Interviewer: How can a nanobody grip a surface that mixes acidic side chains, hydrophobic patches and loop backbone? That is the problem at this site on a DUF6924 domain-containing protein from Rhodobacterales.

The target sequence is: MDDETIKLIRTDYSDDTSWEALTEVATRENAIGFAGEFDLVEDPELDGMEPADLAERFPDDVILLIADDHAFSDQTWPILCYDTESDREFRVPAKDAWGVESNLGTGNMDFEEMLGMTDEDGVFMVPA

The starting nanobody is: QVQLQESGGGLVQAGGSLRLSCAASGTISKINWAGWYRQAPGKEREFVATIMGKRMIIYADSVKGRFTISRDNAKNTVYLQMNSLKPEDTAVYYCAVAIPGPTGGGGAKEYWGQGTQVTVSS

Here is the predicted structure of the unmutated complex.
């Protein structure tokens, strides 16, 4: 399948309610009219899988969004944004996940520029 | 250390226009995003407009079609062109910029100006 939509991959299967809440926030239209569009990936075989191993599983994707145990442990649902080419990463709250698509997917920013906007905790938030 | 100076505020009649400027000075490697916010007396500061990267621009609904954000990277200056001004646009307008953190992520710094008053009379 030739799918150019960024994947949002579940790697923690301990709480379906948290996954449902995270994906609802990541994909709903926000107050400024933006909504994230993602290929939502669930497969119990991915439980606990590290980003580099996911990159091997999804070799056609340059950027992966990963909902891991850390993402579900915080009320902001900080999704991991992983660059398979440089093995670098940052976190993005579910409410701002649309900003990854809008900036990386469009070429408005490259990964290095997104990293440069992260806060002291490595979190990228859309300034709005 | 980075300092921001807003200018261009003032008193204007409804329907009029103003152009705000925000000049950044100091040790500036790059401005990754810049934005305008406003605060009316007794109200919380609210988002007006943001520009980030090459061309990503976001406006609050209340100003879409009337305000235009832009920037001049050579001058480290951000602008807000405000047209068709209304009395409800009356507020102190603040600019904010973010300077990138170290390569490898983390530590981006936000700087805020002191504000410029915009008053729109009916």
């Amino acid at each position: 399948m030739d799918d150019e939509t960024i994947k949002l991959i579940r790697t923690d299967y301990s709480d379906d309610t948290s996954w449902e809440a995270l994906t609802e926030v990541a994909t709903r239209e926000n107050a400024i009219g933006f909504a994230g569009e993602f290929d939502l990936v669930e497969d119990p075989e991915l439980d606990g899988m590290e980003p580099a191993d996911l990159a091997e599983r999804f070799p056609d994707d340059v950027i992966l969004l990963i909902a891991d145990d850390h993402a579900f442990s915080d009320q902001t649902w900080p999704i991991l944004c992983y660059d398979t080419e440089s093995d670098r990463e940052f976190r993005v709250p579910a409410k701002d996940a649309w900003g990854v698509e809008s900036n990386l997917g469009t070429g408005n920013m490259d990964f290095e520029e997104m990293l440069g906007m992260t806060d002291e905790d490595g979190v990228f938030m859309v300034p709005a | 250390q980075v300092q921001l100076q807003e200018s261009g505020g003032g008193l204007v009649q409804a329907g009029g226009s103003l152009r705000l400027s925000c000049a950044a000075s100091g040790t500036i490697s790059k401005i990754n995003w810049a934005g305008w916010y406003r605060q009316a007396p007794g109200k919380e500061r609210e988002f007006v407009a943001t520009i980030m990267g090459k061309r990503m621009i976001i406006y609050a609904d209340s100003v879409k079609g009337r305000f235009t954000i832009s920037r001049d990277n050579a001058k480290n200056t951000v602008y807000l062109q405000m047209n068709s001004l209304k009395p409800e646009d009356t507020a102190v307008y603040y600019c904010a910029v973010a300077i990138p953190g170290p390569t490898g992520g983390g530590g981006a710094k936000e700087y805020w100006g002191q504000g410029t008053q915009v008053t729109v009379s009916s």

Designer: None of these binders has been made or tested, so structures and binding effects alike are predictions. Numbering is sequential, without an antibody scheme.

Initially, the binder's CDR1 touches target Glu113, Met117 and Pro127. CDR2 hydrogen-bonds to target Asn108 and packs near Phe34 and Trp98, while CDR3 pairs its backbone with target Thr118 and Asp119.

Interviewer: How does p.Pro100Ala+p.Thr103Gly, in CDR3, bind compared with the starting design?

Designer: More weakly, in the prediction. Before and after, these positions only graze target Gly116 and Glu112, but binder Gly106 loses its hydrogen bond to target Thr118. Both changes add flexibility, which may unsettle the loop. The starting design remains the current lead.

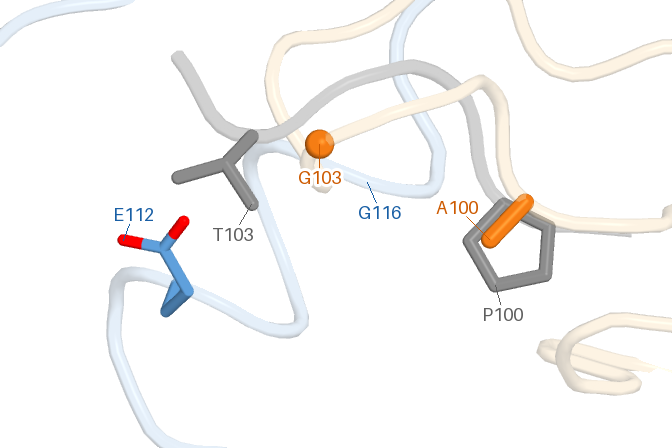
p.Pro100Ala+p.Thr103Gly near target Glu112 and Gly116, with old side chains gray, new ones orange and target residues blue. Dashes in these pictures mark polar contacts in a single prediction; a bond that most other predictions lack is treated as absent in the text.

Interviewer: How does p.Gly107Tyr affect the favourability of binding?

Designer: Computed favourability is about the same, so the change is not kept. This CDR3 glycine pairs with the backbone of target Thr118 and Asp119, whereas tyrosine packs against Asp119 and Glu120. The new packing may offset the lost hydrogen bonds.

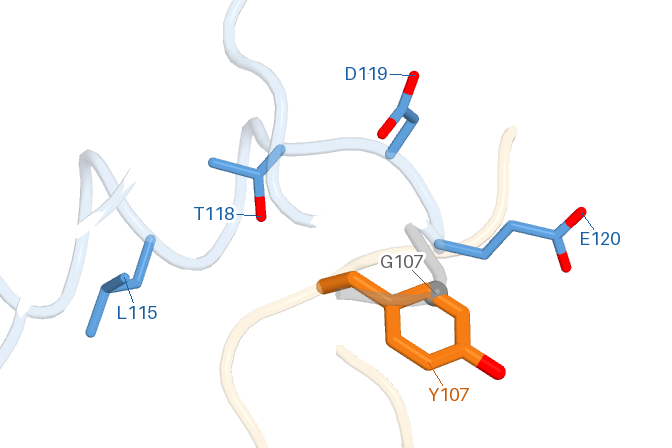
p.Gly107Tyr beside target Leu115, Thr118, Asp119 and Glu120.

Interviewer: Does p.Thr50Leu+p.Gly53Glu, in CDR2, outperform the current lead?

Designer: No, it is predicted to underperform badly, and no reliable pose emerges. Binder Thr50 hydrogen-bonds to the backbone of target Pro127, which leucine's side chain cannot do. Binder Gly53 lies by target Asn108 and Met109, where glutamate might be crowded, or repelled by nearby Glu113. Either change could be responsible.

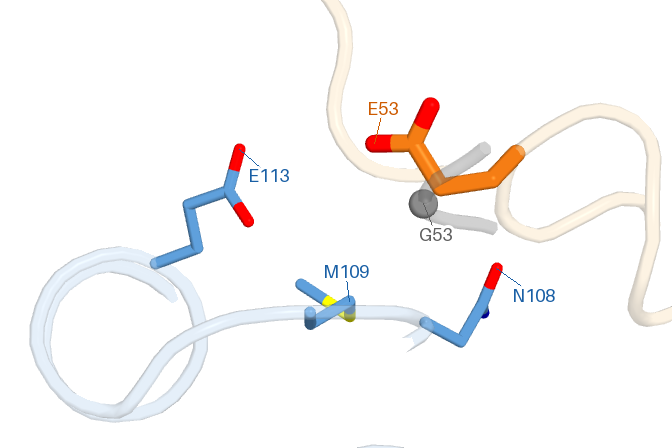
p.Gly53Glu near target Asn108, Met109 and Glu113.

Interviewer: How does p.Gly53Asp+p.Thr103Asn compare?

Designer: Predicted binding is far weaker, and the placement is again uncertain. Binder Thr103 only skims target Glu112, so suspicion falls on the acid replacing Gly53, though this trial cannot separate them.

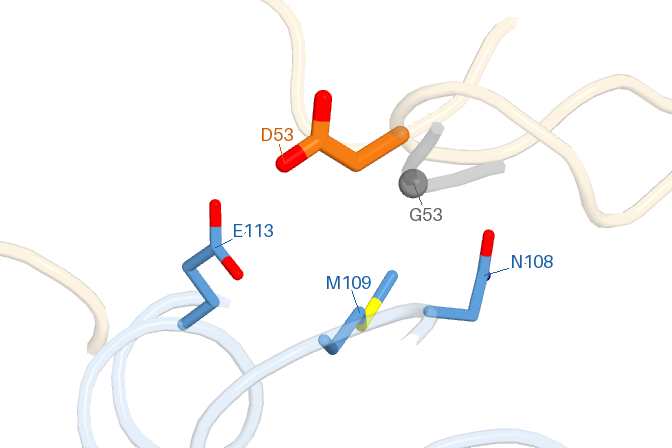
p.Gly53Asp, laid onto the earlier pose, near target Asn108, Met109 and Glu113.

Interviewer: What does p.Ile58Phe+p.Ala108Leu do to binding favourability?

Designer: It falls steeply in the model, leaving no dependable pose. In CDR2, Ile58 rests against target Ile32. In CDR3, Ala108 touches target Met117 while pairing with the backbone of Thr118. Both replacements are hydrophobic but larger, and either might overfill its space.

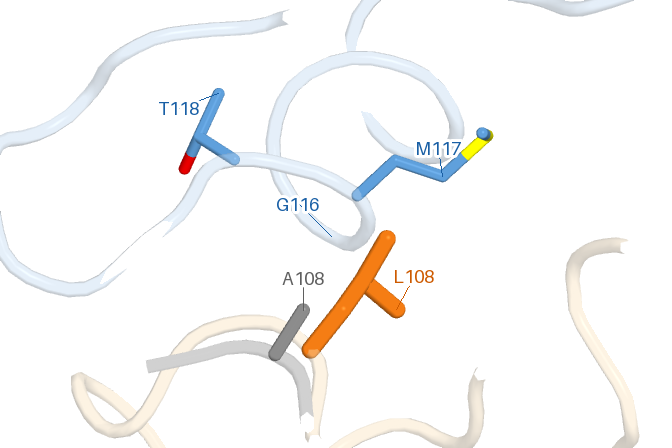
p.Ala108Leu, laid onto the earlier pose, beside target Gly116, Met117 and Thr118.

Interviewer: Does p.Gly105Glu+p.Gly106Pro outperform the current lead?

Designer: Yes, it is predicted to, and it becomes the current lead. Binder position 106 exchanges a backbone hydrogen bond to target Thr118 for proline packing against Gly122. Binder Glu105 only brushes target Arg88, Leu115 and Gly116. Replacing two glycines may stiffen CDR3 and reduce the cost of ordering it, but neither change earns the credit alone.

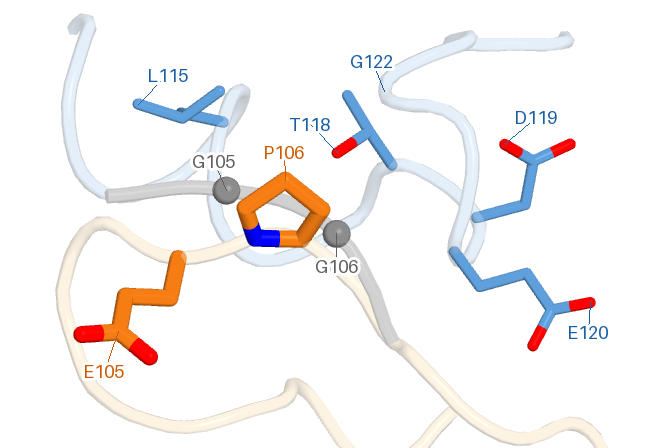
p.Gly105Glu+p.Gly106Pro with target Leu115, Thr118, Asp119, Glu120 and Gly122.

Interviewer: How does p.Gly53Phe+p.Gly101Gln bind by comparison?

Designer: Far more weakly, by prediction, with no trustworthy pose. These glycines lightly touch the target, Gly53 at its Asn108 and Met109, and CDR3's Gly101 at its Gly116. A sparse contact need not mean spare room, and either glycine may also allow a necessary backbone bend.

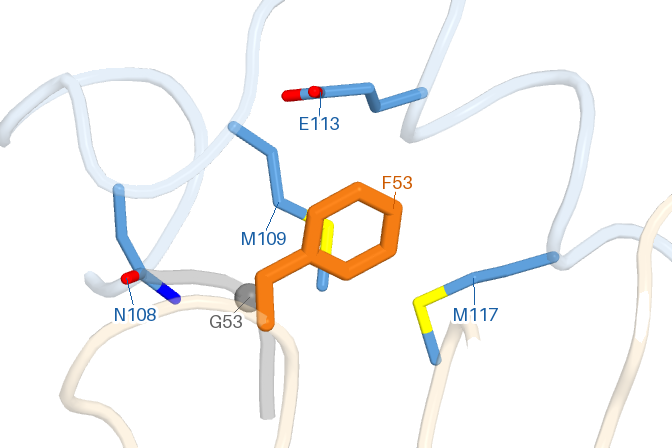
p.Gly53Phe near target Asn108, Met109, Glu113 and Met117.

Interviewer: How is favourability affected by p.Lys54Glu+p.Gly104Pro?

Designer: It is essentially unaffected in the calculation, so the current lead stays. In CDR2, Glu54 keeps a backbone hydrogen bond to target Asn108 but loses the lysine's other contacts there. In CDR3, Pro104 bonds through its backbone to target Arg88, as glycine does. Perhaps these backbone contacts tolerate different side chains, or opposing effects cancel.

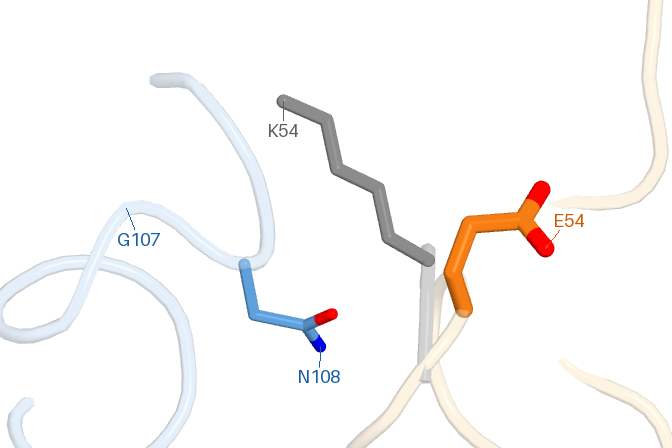
p.Lys54Glu beside target Gly107 and Asn108.

Interviewer: Does p.Asn32Thr+p.Gly104Ser outperform the current lead?

Designer: No, it is expected to underperform. In CDR1, Asn32 packs against target Met117, which threonine only grazes. Binder Ser104 loses the bond to target Arg88, and CDR2 loses some hydrogen bonding to target Asn108. Any of these losses could contribute.

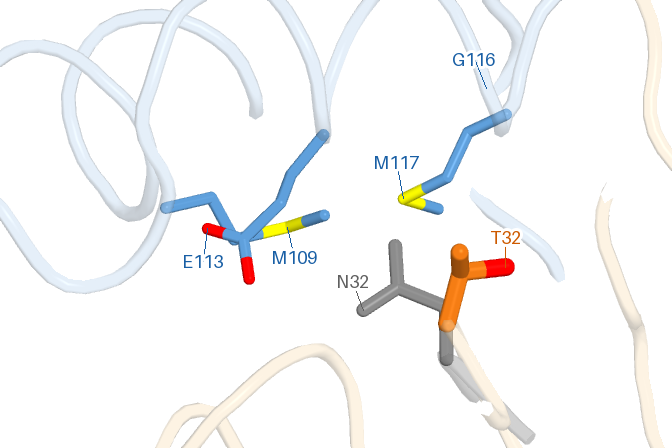
p.Asn32Thr near target Met109, Glu113, Gly116 and Met117.

Interviewer: How does p.Gly53Leu+p.Gly107Thr compare?

Designer: Its modelled binding is far weaker. Binder Leu53 packs against target Met109 and Glu113, and binder Thr107 hydrogen-bonds to the backbone of target Thr118 and Asp119. However, binder Lys54 loses its hydrogen bonds to target Asn108, suggesting that leucine displaces the CDR2 turn. Every variant replacing Gly53 fares much worse, although each carries a second change.

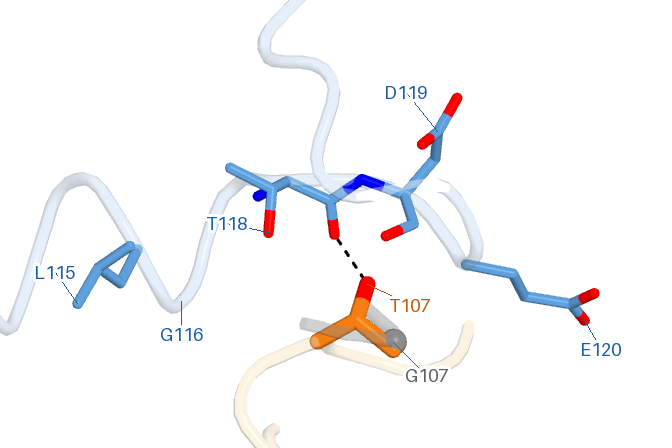
p.Gly107Thr with target Leu115, Gly116, Thr118, Asp119 and Glu120.

Interviewer: What does p.Pro100Ala alone do to favourability?

Designer: The predicted value goes down. Either residue just brushes target Gly116, yet with alanine, binder Lys54 and Met56 lose hydrogen bonds to target Asn108. Proline's rigid ring may help set how the whole binder sits, so it stays.

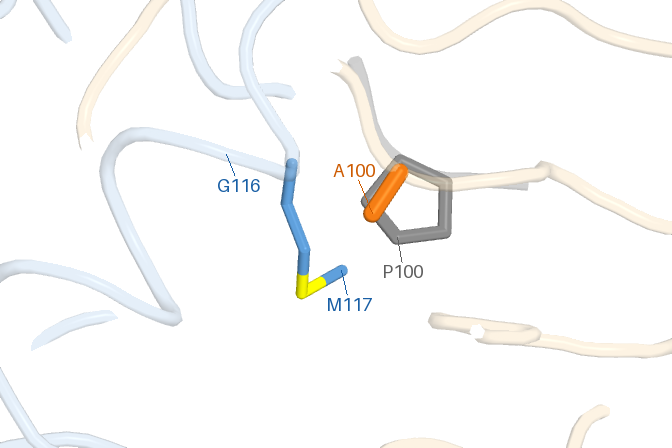
p.Pro100Ala near target Gly116 and Met117.

Interviewer: Does p.Asn32Gly outperform the current lead?

Designer: Yes, according to the prediction, and it becomes the current lead. Glycine gives up the packing on target Met117, and binder Lys54 loses some contact with target Asn108. Meanwhile, binder Met52 reaches target Phe124 and binder Pro106 reaches target Leu115. Removing the side chain may let the surfaces settle together differently.

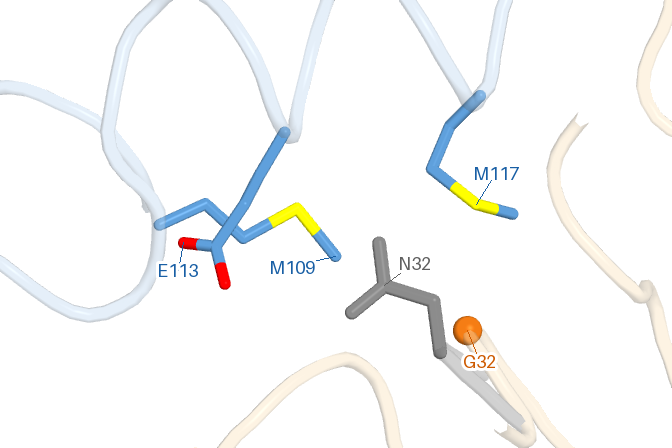
p.Asn32Gly near target Met109, Glu113 and Met117.

Interviewer: How does p.Met56Gln+p.Pro100Arg bind by comparison?

Designer: Far more weakly in the model, which finds no convincing pose. In the current lead, CDR2's Met56 nestles against target Trp98, Ser102 and Val126, and binder Pro100 now packs on target Met117. Both nonpolar side chains become polar and the proline's constraint disappears, so either change could hurt.

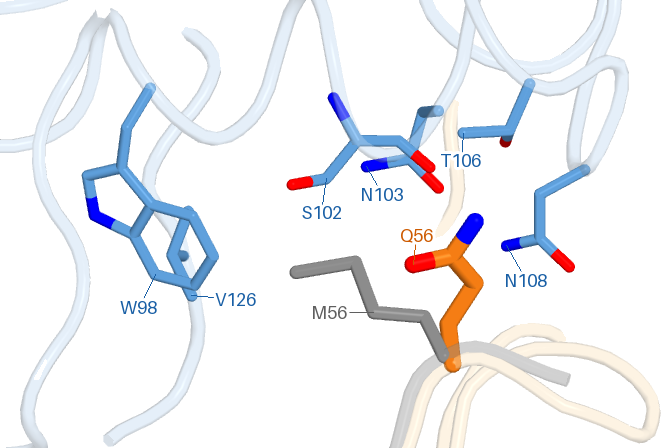
p.Met56Gln, laid onto the earlier pose, with target Trp98, Ser102, Asn103, Thr106, Asn108 and Val126.

Interviewer: How does p.Ile58Glu+p.Glu105Ser affect favourability?

Designer: It goes down, as computed. Binder Ile58 packs against target Ile32 and Trp98, while glutamate touches Phe34 instead. Binder position 105 makes only glancing contact either way. A charge in that hydrophobic patch is the likelier cost, since it must shed water.

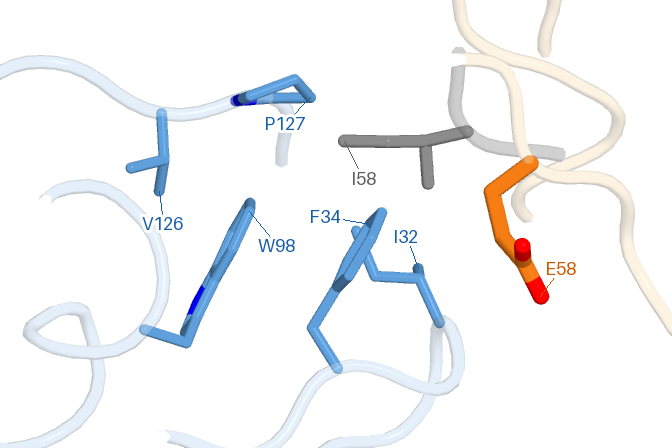
p.Ile58Glu with target Ile32, Phe34, Trp98, Val126 and Pro127.

Interviewer: Does p.Met52Leu+p.Ile58Leu outperform the current lead?

Designer: Yes, it is predicted to, and both changes are carried forward. Binder Leu58 adds target Phe34 to the Ile32 and Trp98 contacts. In CDR2, Leu52 loses target Phe124 but keeps Met109, Pro127 and its backbone bond to Asn108. The pair seems to improve the fit through shape while staying hydrophobic.

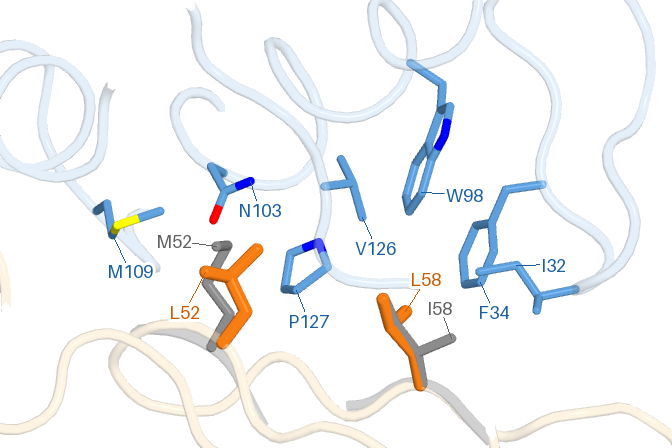
p.Met52Leu+p.Ile58Leu with target Ile32, Phe34, Trp98, Asn103, Met109, Val126 and Pro127.

Interviewer: How does p.Leu52Met+p.Gly101Arg compare?

Designer: Predicted binding is weaker. Binder Met52 regains target Phe124, but neighbouring CDR2 residues lose packing on target Asn103 and Asn108. Binder Gly101 pairs with the backbone of target Gly116, which arginine only grazes here. With both changed, this does not establish leucine's own value.

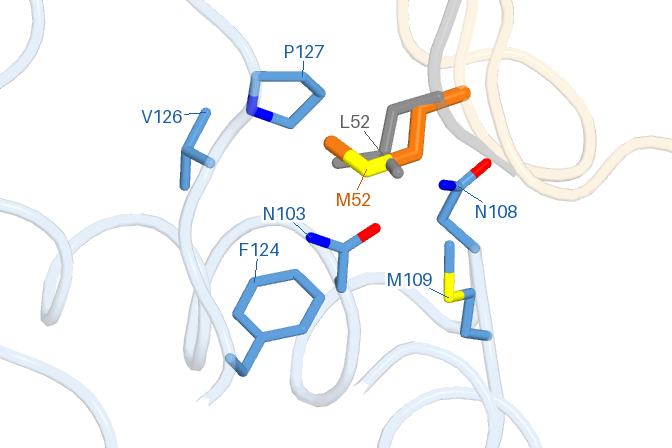
p.Leu52Met with target Asn103, Asn108, Met109, Phe124, Val126 and Pro127.

Interviewer: What happens to favourability with p.Pro100Arg+p.Gly104Glu?

Designer: It declines in the model. Binder Arg100 keeps the contact with target Met117 and adds a salt bridge to Glu113. Binder Glu104 gains a backbone bond to target Arg88 but puts its negative charge near Glu112. That repulsion, or the missing proline, may outweigh the gains.

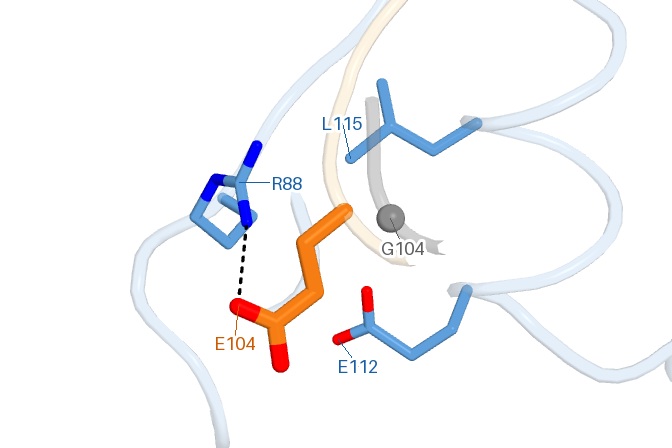
p.Gly104Glu near target Arg88, Glu112 and Leu115.

Interviewer: Does p.Gly101Arg+p.Thr103Gly outperform the current lead?

Designer: No, it is predicted to underperform. Binder Arg101 retains the backbone pairing with target Gly116 this time, and binder Gly103 gains a hydrogen bond to target Arg88. Further along CDR3, Pro106 leaves target Gly122, and Lys109 loses a salt bridge to target Glu120. The loop may have shifted, though neither change is isolated.

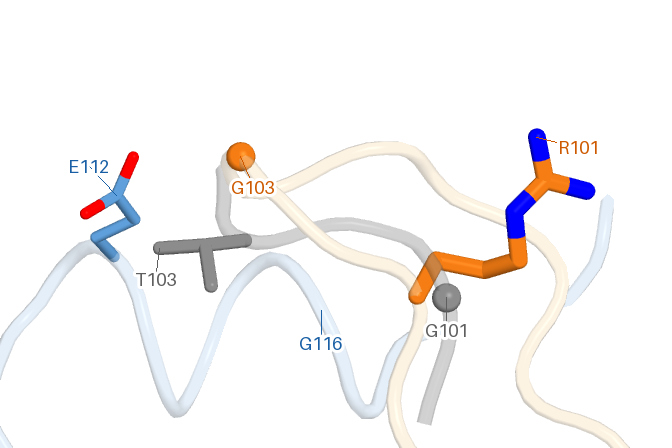
p.Gly101Arg+p.Thr103Gly near target Glu112 and Gly116.

Interviewer: Which design comes out best overall?

Designer: The one carrying p.Asn32Gly+p.Met52Leu+p.Ile58Leu+p.Gly105Glu+p.Gly106Pro. It is predicted to bind far better than the start, with a confidently modelled interface.

Its sequence is: QVQLQESGGGLVQAGGSLRLSCAASGTISKIGWAGWYRQAPGKEREFVATILGKRMILYADSVKGRFTISRDNAKNTVYLQMNSLKPEDTAVYYCAVAIPGPTGEPGAKEYWGQGTQVTVSS

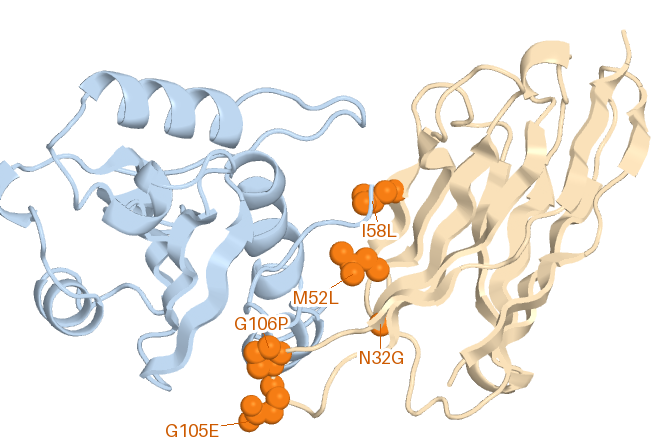
The final complex, with the target pale blue, the binder pale orange and side chains that differ from the start as orange spheres.

Interviewer: What does this target want from a binder?

Designer: The predictions favour hydrophobic side chains of moderate size in CDR2: Leu58 against target Ile32, Phe34 and Trp98, Leu52 against target Met109 and Pro127, and Met56 beside target Ser102 and Asn103. Binder Trp33 and Thr50 also cover target Pro127.

Much of the polar recognition uses backbone. CDR2 bonds to target Asn108, while binder Gly101, Gly107 and Ala108 pair with target Gly116, Thr118 and Asp119. Binder Lys109 adds a salt bridge to target Glu120. The models prefer glycine at binder position 32, proline at 100, and Glu105 together with Pro106.

Mostly on the evidence of paired changes, they disfavour replacing binder Gly53 or Gly101, putting polar side chains at 56 or 58, enlarging 58 and 108 together, and placing an acid beside target Glu112. New contacts appear to help only when the loops stay well seated.